Client: The target is a DUF7344 domain-containing protein from Halomicrobium, with this sequence: MTEHGSLPTDASDDKPDHVLRLLASETRRATLRELRSEPSRSLDALADAVADSGDVSVESTERLSRRLHHCHLPRLETAGVCRYDPDKSRVDYVGDETVEAVLSLLEE

The starting design is a 77-residue minibinder: NPPPIPIEPFGYLEDKDGNERYVQADGRTVSPDTVTVTAIIDGKTVELGTIELKDLVDTTFTYKDKKIIIDDYERLD

Predicted complex (target, then binder):
């Protein structure tokens, strides 16, 4: 069985650019590290964990929760890295091979 | 001329029931004080406008019948 699908091969570097933009935010990097550690949690628990990590400068956990809700979690979900249910305030980590590889390099 | 600095506006709109719904927005500076903001609306990248950075927070952009409110922003590394 051939494993090679008909992937676009020319200029197929768009995913690395999207990943670099995704990981340009200190808040998103810290969020991903916390989600790796505990892959299912409420928004408020995630915000507490990110604030307690000391990896990002936060004015308040309430403001961090709003930024996660309005921007960071939706961007991570669009990238296929997590699922975010705003009605139930639940975040579930899915992971993405490329995102995890780049994040691991940034951690070194 | 200086290279663009990436800006990440935190955009949302209110739906008909008054609920806030996320709008992906991006920005790039066109001068040290000025940013052009784009958003993804209905799967399309739309240029919302160009505005001074000092005015960006709490700005409302209009696209057709939609109002996109900017709650805050983050300057990316």
């Amino acid at each position: 069985m051939t494993e090679h699908g008909s992937l676009p091969t020319d200029a197929s570097d768009d995913k690395p650019d999207h990943v670099l933009r995704l990981l340009a935010s200190e808040t998103r990097r810290a969020t991903l590290r916390e989600l790796r550690s505990e892959p299912s949690r409420s928004l408020d628990a995630l915000a507490d964990a990110v604030a307690d990590s000391g990896d990002v400068s936060v004015e308040s956990t309430e403001r961090l929760s709003r930024r996660l809700h309005h921007c960071h979690l939706p961007r991570l979900e669009t990238a296929g890295v997590c699922r975010y249910d705003p009605d139930k305030s639940r975040v579930d980590y899915v992971g993405d091979e490329t995102v995890e590889a780049v994040l691991s390099l940034l951690e070194e | 001329n200086p290279p663009p600095i990436p800006i990440e506006p935190f955009g949302y709109l209110e739906d008909k029931d008054g609920n806030e719904r996320y709008v992906q927005a991006d920005g790039r500076t066109v001068s040290p004080d000025t940013v052009t903001v784009t958003a993804i609306i209905d799967g399309k990248t739309v240029e919302l406008g160009t505005i001074e950075l000092k005015d960006l927070v709490d700005t409302t952009f209009t696209y057709k019948d939609k109002k996109i409110i900017i709650d805050d922003y983050e300057r990316l590394d």

Where does it sit?

Consultant: On a mostly helical patch rich in arginine and histidine. All the structures and binding outcomes here are computed from modeled complexes, not measured. Each variant is compared with the parent sequence, meaning the best design so far.

Client: Does the binder's Pro9→Thr variant lose or gain affinity?

Consultant: Neither, by prediction, so proline stays. On the binder's first strand, it only grazes target Arg75, and threonine likewise just brushes Cys71 and Arg75. Some packing elsewhere disappears without evident cost.

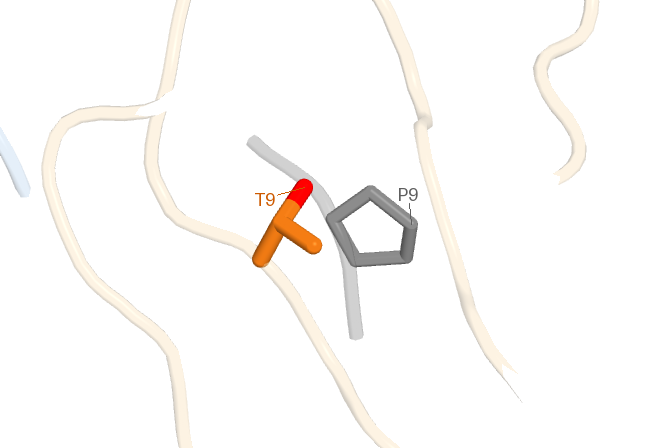
Pro9→Thr, with the old side chain gray and the new one orange; target residues, otherwise blue, are too distant to appear. The close-ups each come from a single predicted structure, whose polar contacts are dashed; only those that persist from model to model count as bonds in the text.

Client: After Glu8→Gln + Glu74→Tyr, does binding go down?

Consultant: Yes, predicted binding falls, and neither replacement is kept. On the binder's strands, Glu8 forms salt bridges with target Arg28 and Arg75, while Glu74 hydrogen-bonds to target Ser25. The variant cannot be placed reliably. Losing negative charge beside arginines may hurt, but neither replacement can be blamed alone.

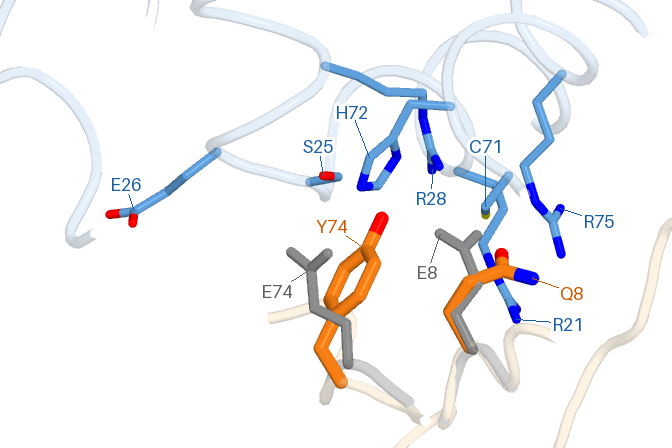
Glu8→Gln + Glu74→Tyr, overlaid on the parent's pose, with target residues including Ser25, Arg28 and Arg75.

Client: What affinity change is expected for Asp77→Asn?

Consultant: An increase, making this the parent sequence. At the binder's tail, aspartate pairs with target Arg29 but lies near the negative Glu26. Asparagine hydrogen-bonds to both, and its backbone bonds to that of target Ala24. Relief of charge repulsion probably helps.

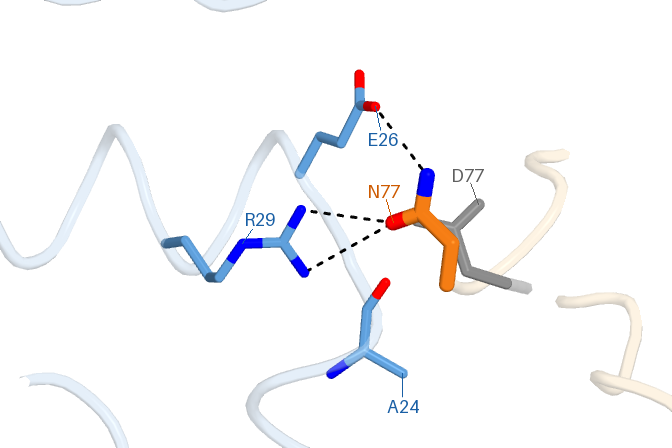
Asp77→Asn beside target Ala24, Glu26 and Arg29.

Client: Does Tyr22→Lys outperform the parent sequence?

Consultant: No, it is predicted to underperform and is dropped. This loop tyrosine rests against target His70 and Cys71, whereas lysine yields no dependable pose. A flexible, positive chain may substitute poorly for a ring here.

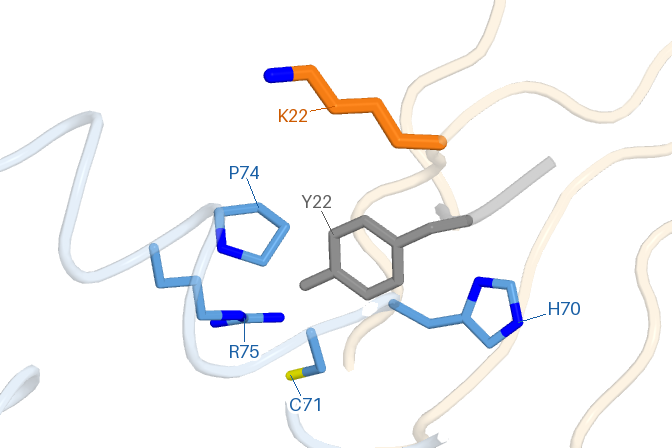
Tyr22→Lys with target His70, Cys71, Pro74 and Arg75.

Client: Does the Gln24→Glu variant lose affinity?

Consultant: No, computed affinity is preserved, and glutamine stays. Either loop residue lies against target Arg75. Glutamate adds a salt bridge to it, but binder Asp26 loses its own, so the effects may cancel.

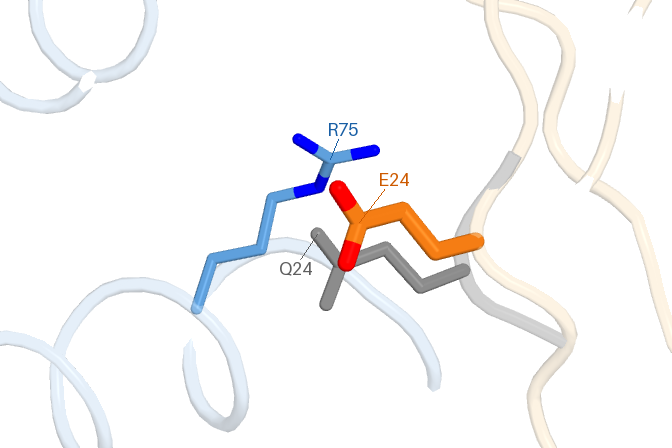
Gln24→Glu beside target Arg75.

Client: Does Tyr22→Trp make the binder weaker?

Consultant: No, modeled binding is unchanged, so tyrosine remains. Tryptophan still covers target His70 and Cys71, suggesting either ring serves. It also reaches target Arg75, while binder Glu8, Ala25 and Asp26 each give up an interaction with that arginine.

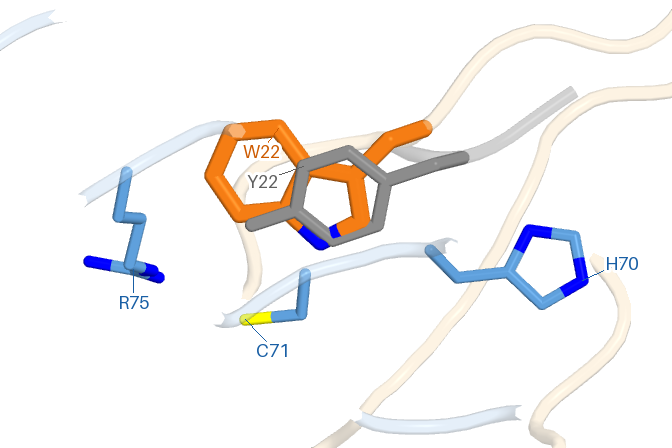
Tyr22→Trp with target His70, Cys71 and Arg75.

Client: How should affinity change with Asp71→Phe?

Consultant: It is predicted to rise, and the replacement is kept. On the binder's seventh strand, a salt bridge to target Arg66 gives way to packing against Arg66, Arg67 and His70. Arginine and histidine offer flat surfaces as well as polar groups, which may suit a ring enough to outweigh some contacts lost elsewhere.

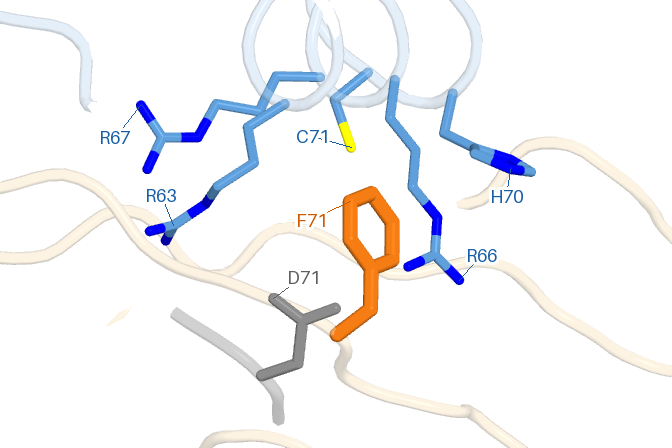
Asp71→Phe with target residues including Arg66, Arg67 and His70.

Client: Does Glu74→Ser send binding down?

Consultant: Yes, predicted binding drops sharply, so glutamate stays. In the parent sequence it now hydrogen-bonds to target Thr27 and His72. Serine gives no trustworthy pose, perhaps because it lacks both the reach and the charge.

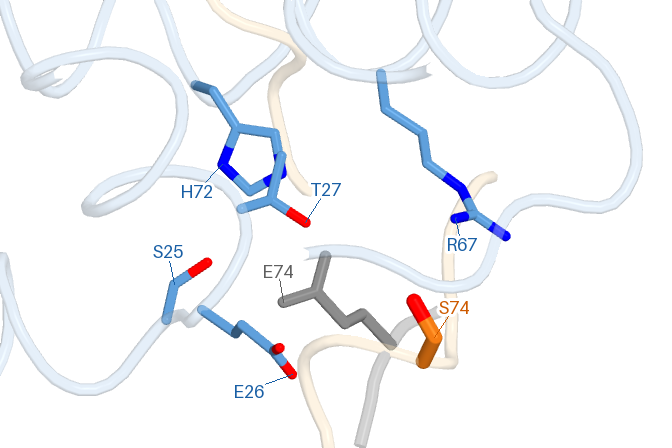
Glu74→Ser, overlaid on the parent's pose, near target Ser25, Thr27 and His72.

Client: What is the expected affinity change for Asp26→Lys?

Consultant: A large decrease, so it is set aside. Aspartate on the binder's third strand forms a salt bridge with target Arg75. With lysine, the binder's placement becomes uncertain, plausibly because attraction turns into repulsion.

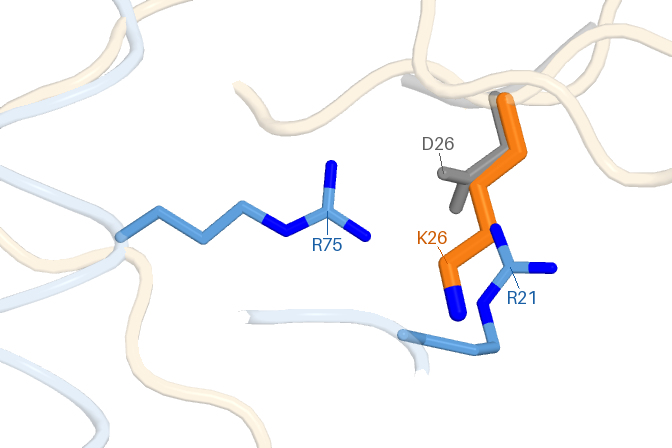
Asp26→Lys, overlaid on the parent's pose, with target Arg21 and Arg75.

Client: Does Glu74→Arg outperform the parent sequence?

Consultant: No, it is predicted to bind far worse and is not kept. Glutamate's bonds to target Thr27 and His72 give way to a complex with no reliable arrangement. Arginine has ample length, so reach alone seems insufficient, and charge probably matters.

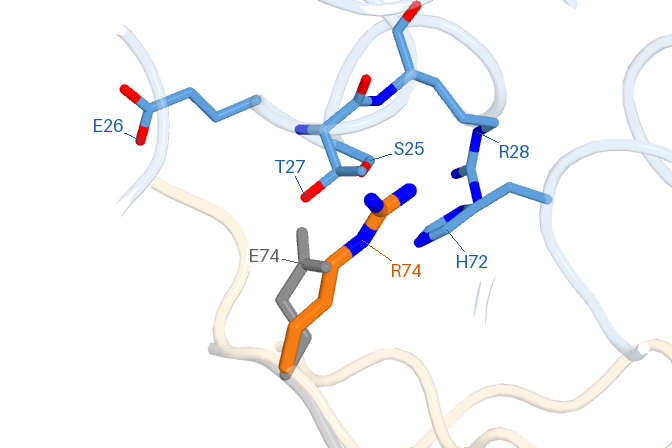
Glu74→Arg, overlaid on the parent's pose, near target Thr27, Arg28 and His72.

Client: Does Ile5→Met + Glu74→Arg lose affinity?

Consultant: Yes, computed affinity falls steeply, and both are discarded. Binder Ile5, in a loop, touches target Arg21, but the variant has no dependable pose to compare. Glu74→Arg alone suffices for such a loss, and methionine does not rescue it.

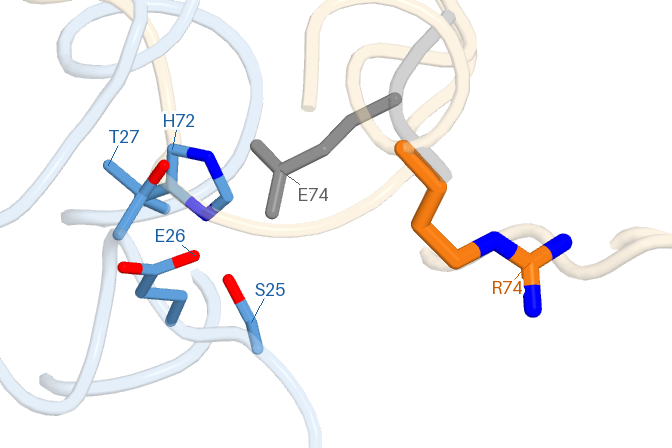
Glu74→Arg from the paired variant, overlaid on the parent's pose, with target Ser25, Glu26, Thr27 and His72.

Client: Does Ala25→Leu + Thr29→Gln make a weaker binder?

Consultant: No, a stronger one by prediction, and both enter the parent sequence. They sit on the binder's third strand. Alanine only skims target Arg75, whereas leucine's backbone hydrogen-bonds to it. Neither residue at binder position 29 makes lasting target contact. This comparison cannot divide the credit.

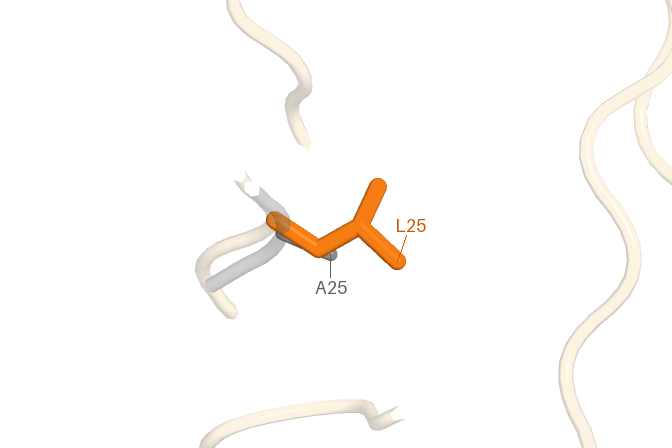
Ala25→Leu, with no target residue near enough to be drawn.

Client: Does Tyr22→Met lose or gain affinity?

Consultant: It loses predicted affinity, so tyrosine stays. The ring now lies against target His70 and Pro74, while methionine touches His69 instead. Binder Glu20 gains a hydrogen bond to target His70, apparently too little to compensate. Alongside lysine and tryptophan, this suggests a preference for aromatic rings.

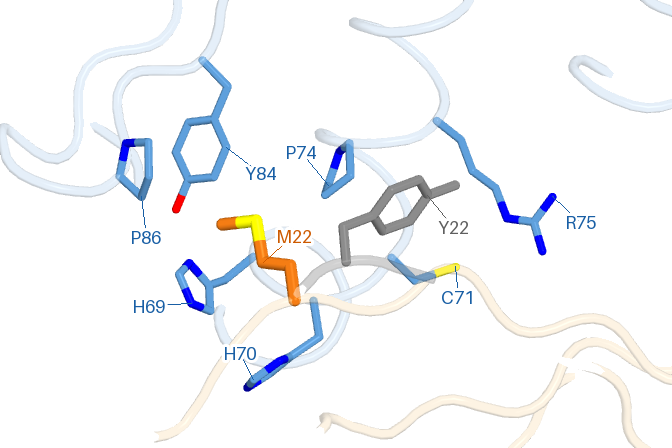
Tyr22→Met with target residues including His69, His70 and Pro74.

Client: After Phe71→Tyr, does binding go down?

Consultant: No, modeled binding stays level, and phenylalanine remains. Both rings lean on target Arg66 and His70. Tyrosine adds hydrogen bonds to that histidine and the arginine's backbone without evident benefit, so the ring seems to do the work.

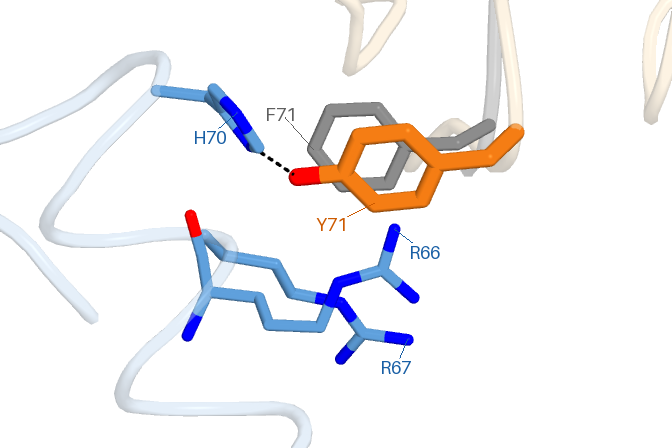
Phe71→Tyr with target Arg66, Arg67 and His70.

Client: What affinity change is expected for Leu25→Ala + Phe71→Tyr?

Consultant: A large decrease, so neither is adopted. Alanine keeps the backbone bond to target Arg75, but binder position 71 loses its packing against target Arg66, and binder Tyr12 loses contact with target His70. Since Phe71→Tyr alone is neutral, removing leucine looks responsible, at least in this combination. Its own contacts do not explain why.

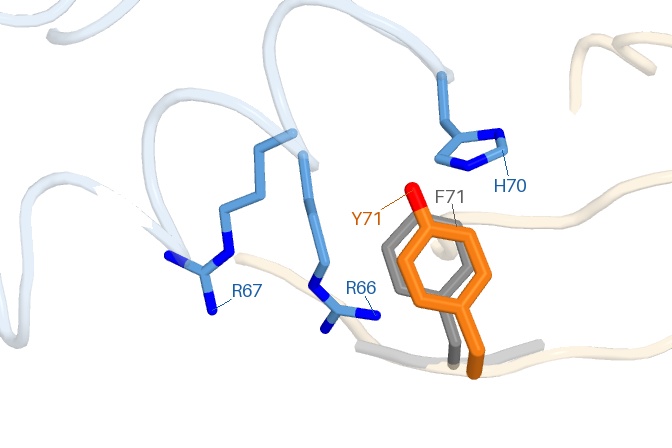
Phe71→Tyr from the paired variant, with target Arg66, Arg67 and His70.

Client: Does Phe10→Met outperform the parent sequence?

Consultant: Yes, it is predicted to bind better and is kept. From the binder's first strand, both side chains nestle against target Arg67, Cys71 and His72. The unchanged contacts leave the gain unexplained, though flexible methionine may fit more comfortably.

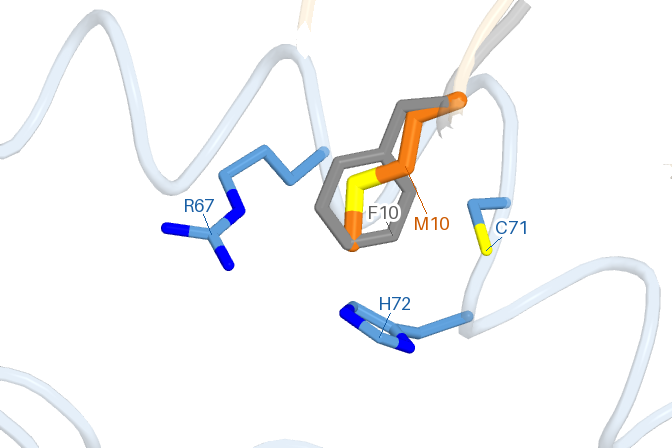
Phe10→Met with target Arg67, Cys71 and His72.

Client: Which design ranks highest overall?

Consultant: The one carrying Phe10→Met + Ala25→Leu + Thr29→Gln + Asp71→Phe + Asp77→Asn. It is predicted to bind far better than the start, with a confidently modeled interface: NPPPIPIEPMGYLEDKDGNERYVQLDGRQVSPDTVTVTAIIDGKTVELGTIELKDLVDTTFTYKDKKIIIFDYERLN

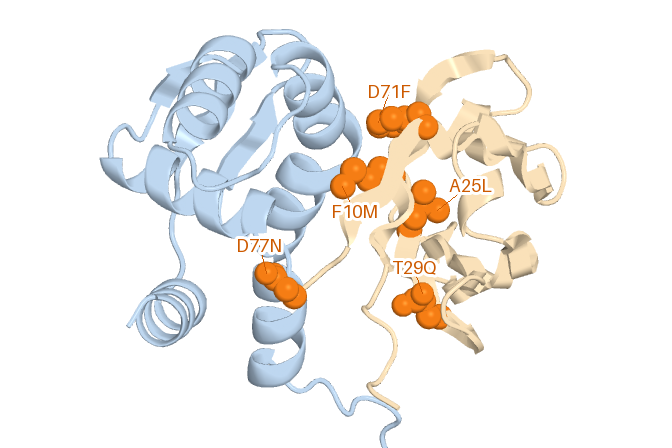
The whole final complex, with the target pale blue, the binder pale orange and side chains that differ from the start as orange spheres.

Client: So what does this target want from a binder?

Consultant: The predictions favor acidic side chains alongside close packing. Binder Asp26 pairs with target Arg75, and binder Glu74 hydrogen-bonds to target Ser25, Thr27 and His72. Binder Glu8 and Asp72 also pair with target arginines, though neither is varied alone.

For packing, they favor aromatic rings at binder positions 22 and 71, both against target His70, and methionine over phenylalanine at binder position 10. They also prefer the binder with Leu25, in company with Gln29, and with neutral Asn77 near target Glu26.

In the binder, they argue against positive charge at positions 22, 26 and 74, against shortening Glu74 to serine, and against removing the ring at position 22. An extra salt bridge or hydrogen bond does not by itself ensure better predicted binding.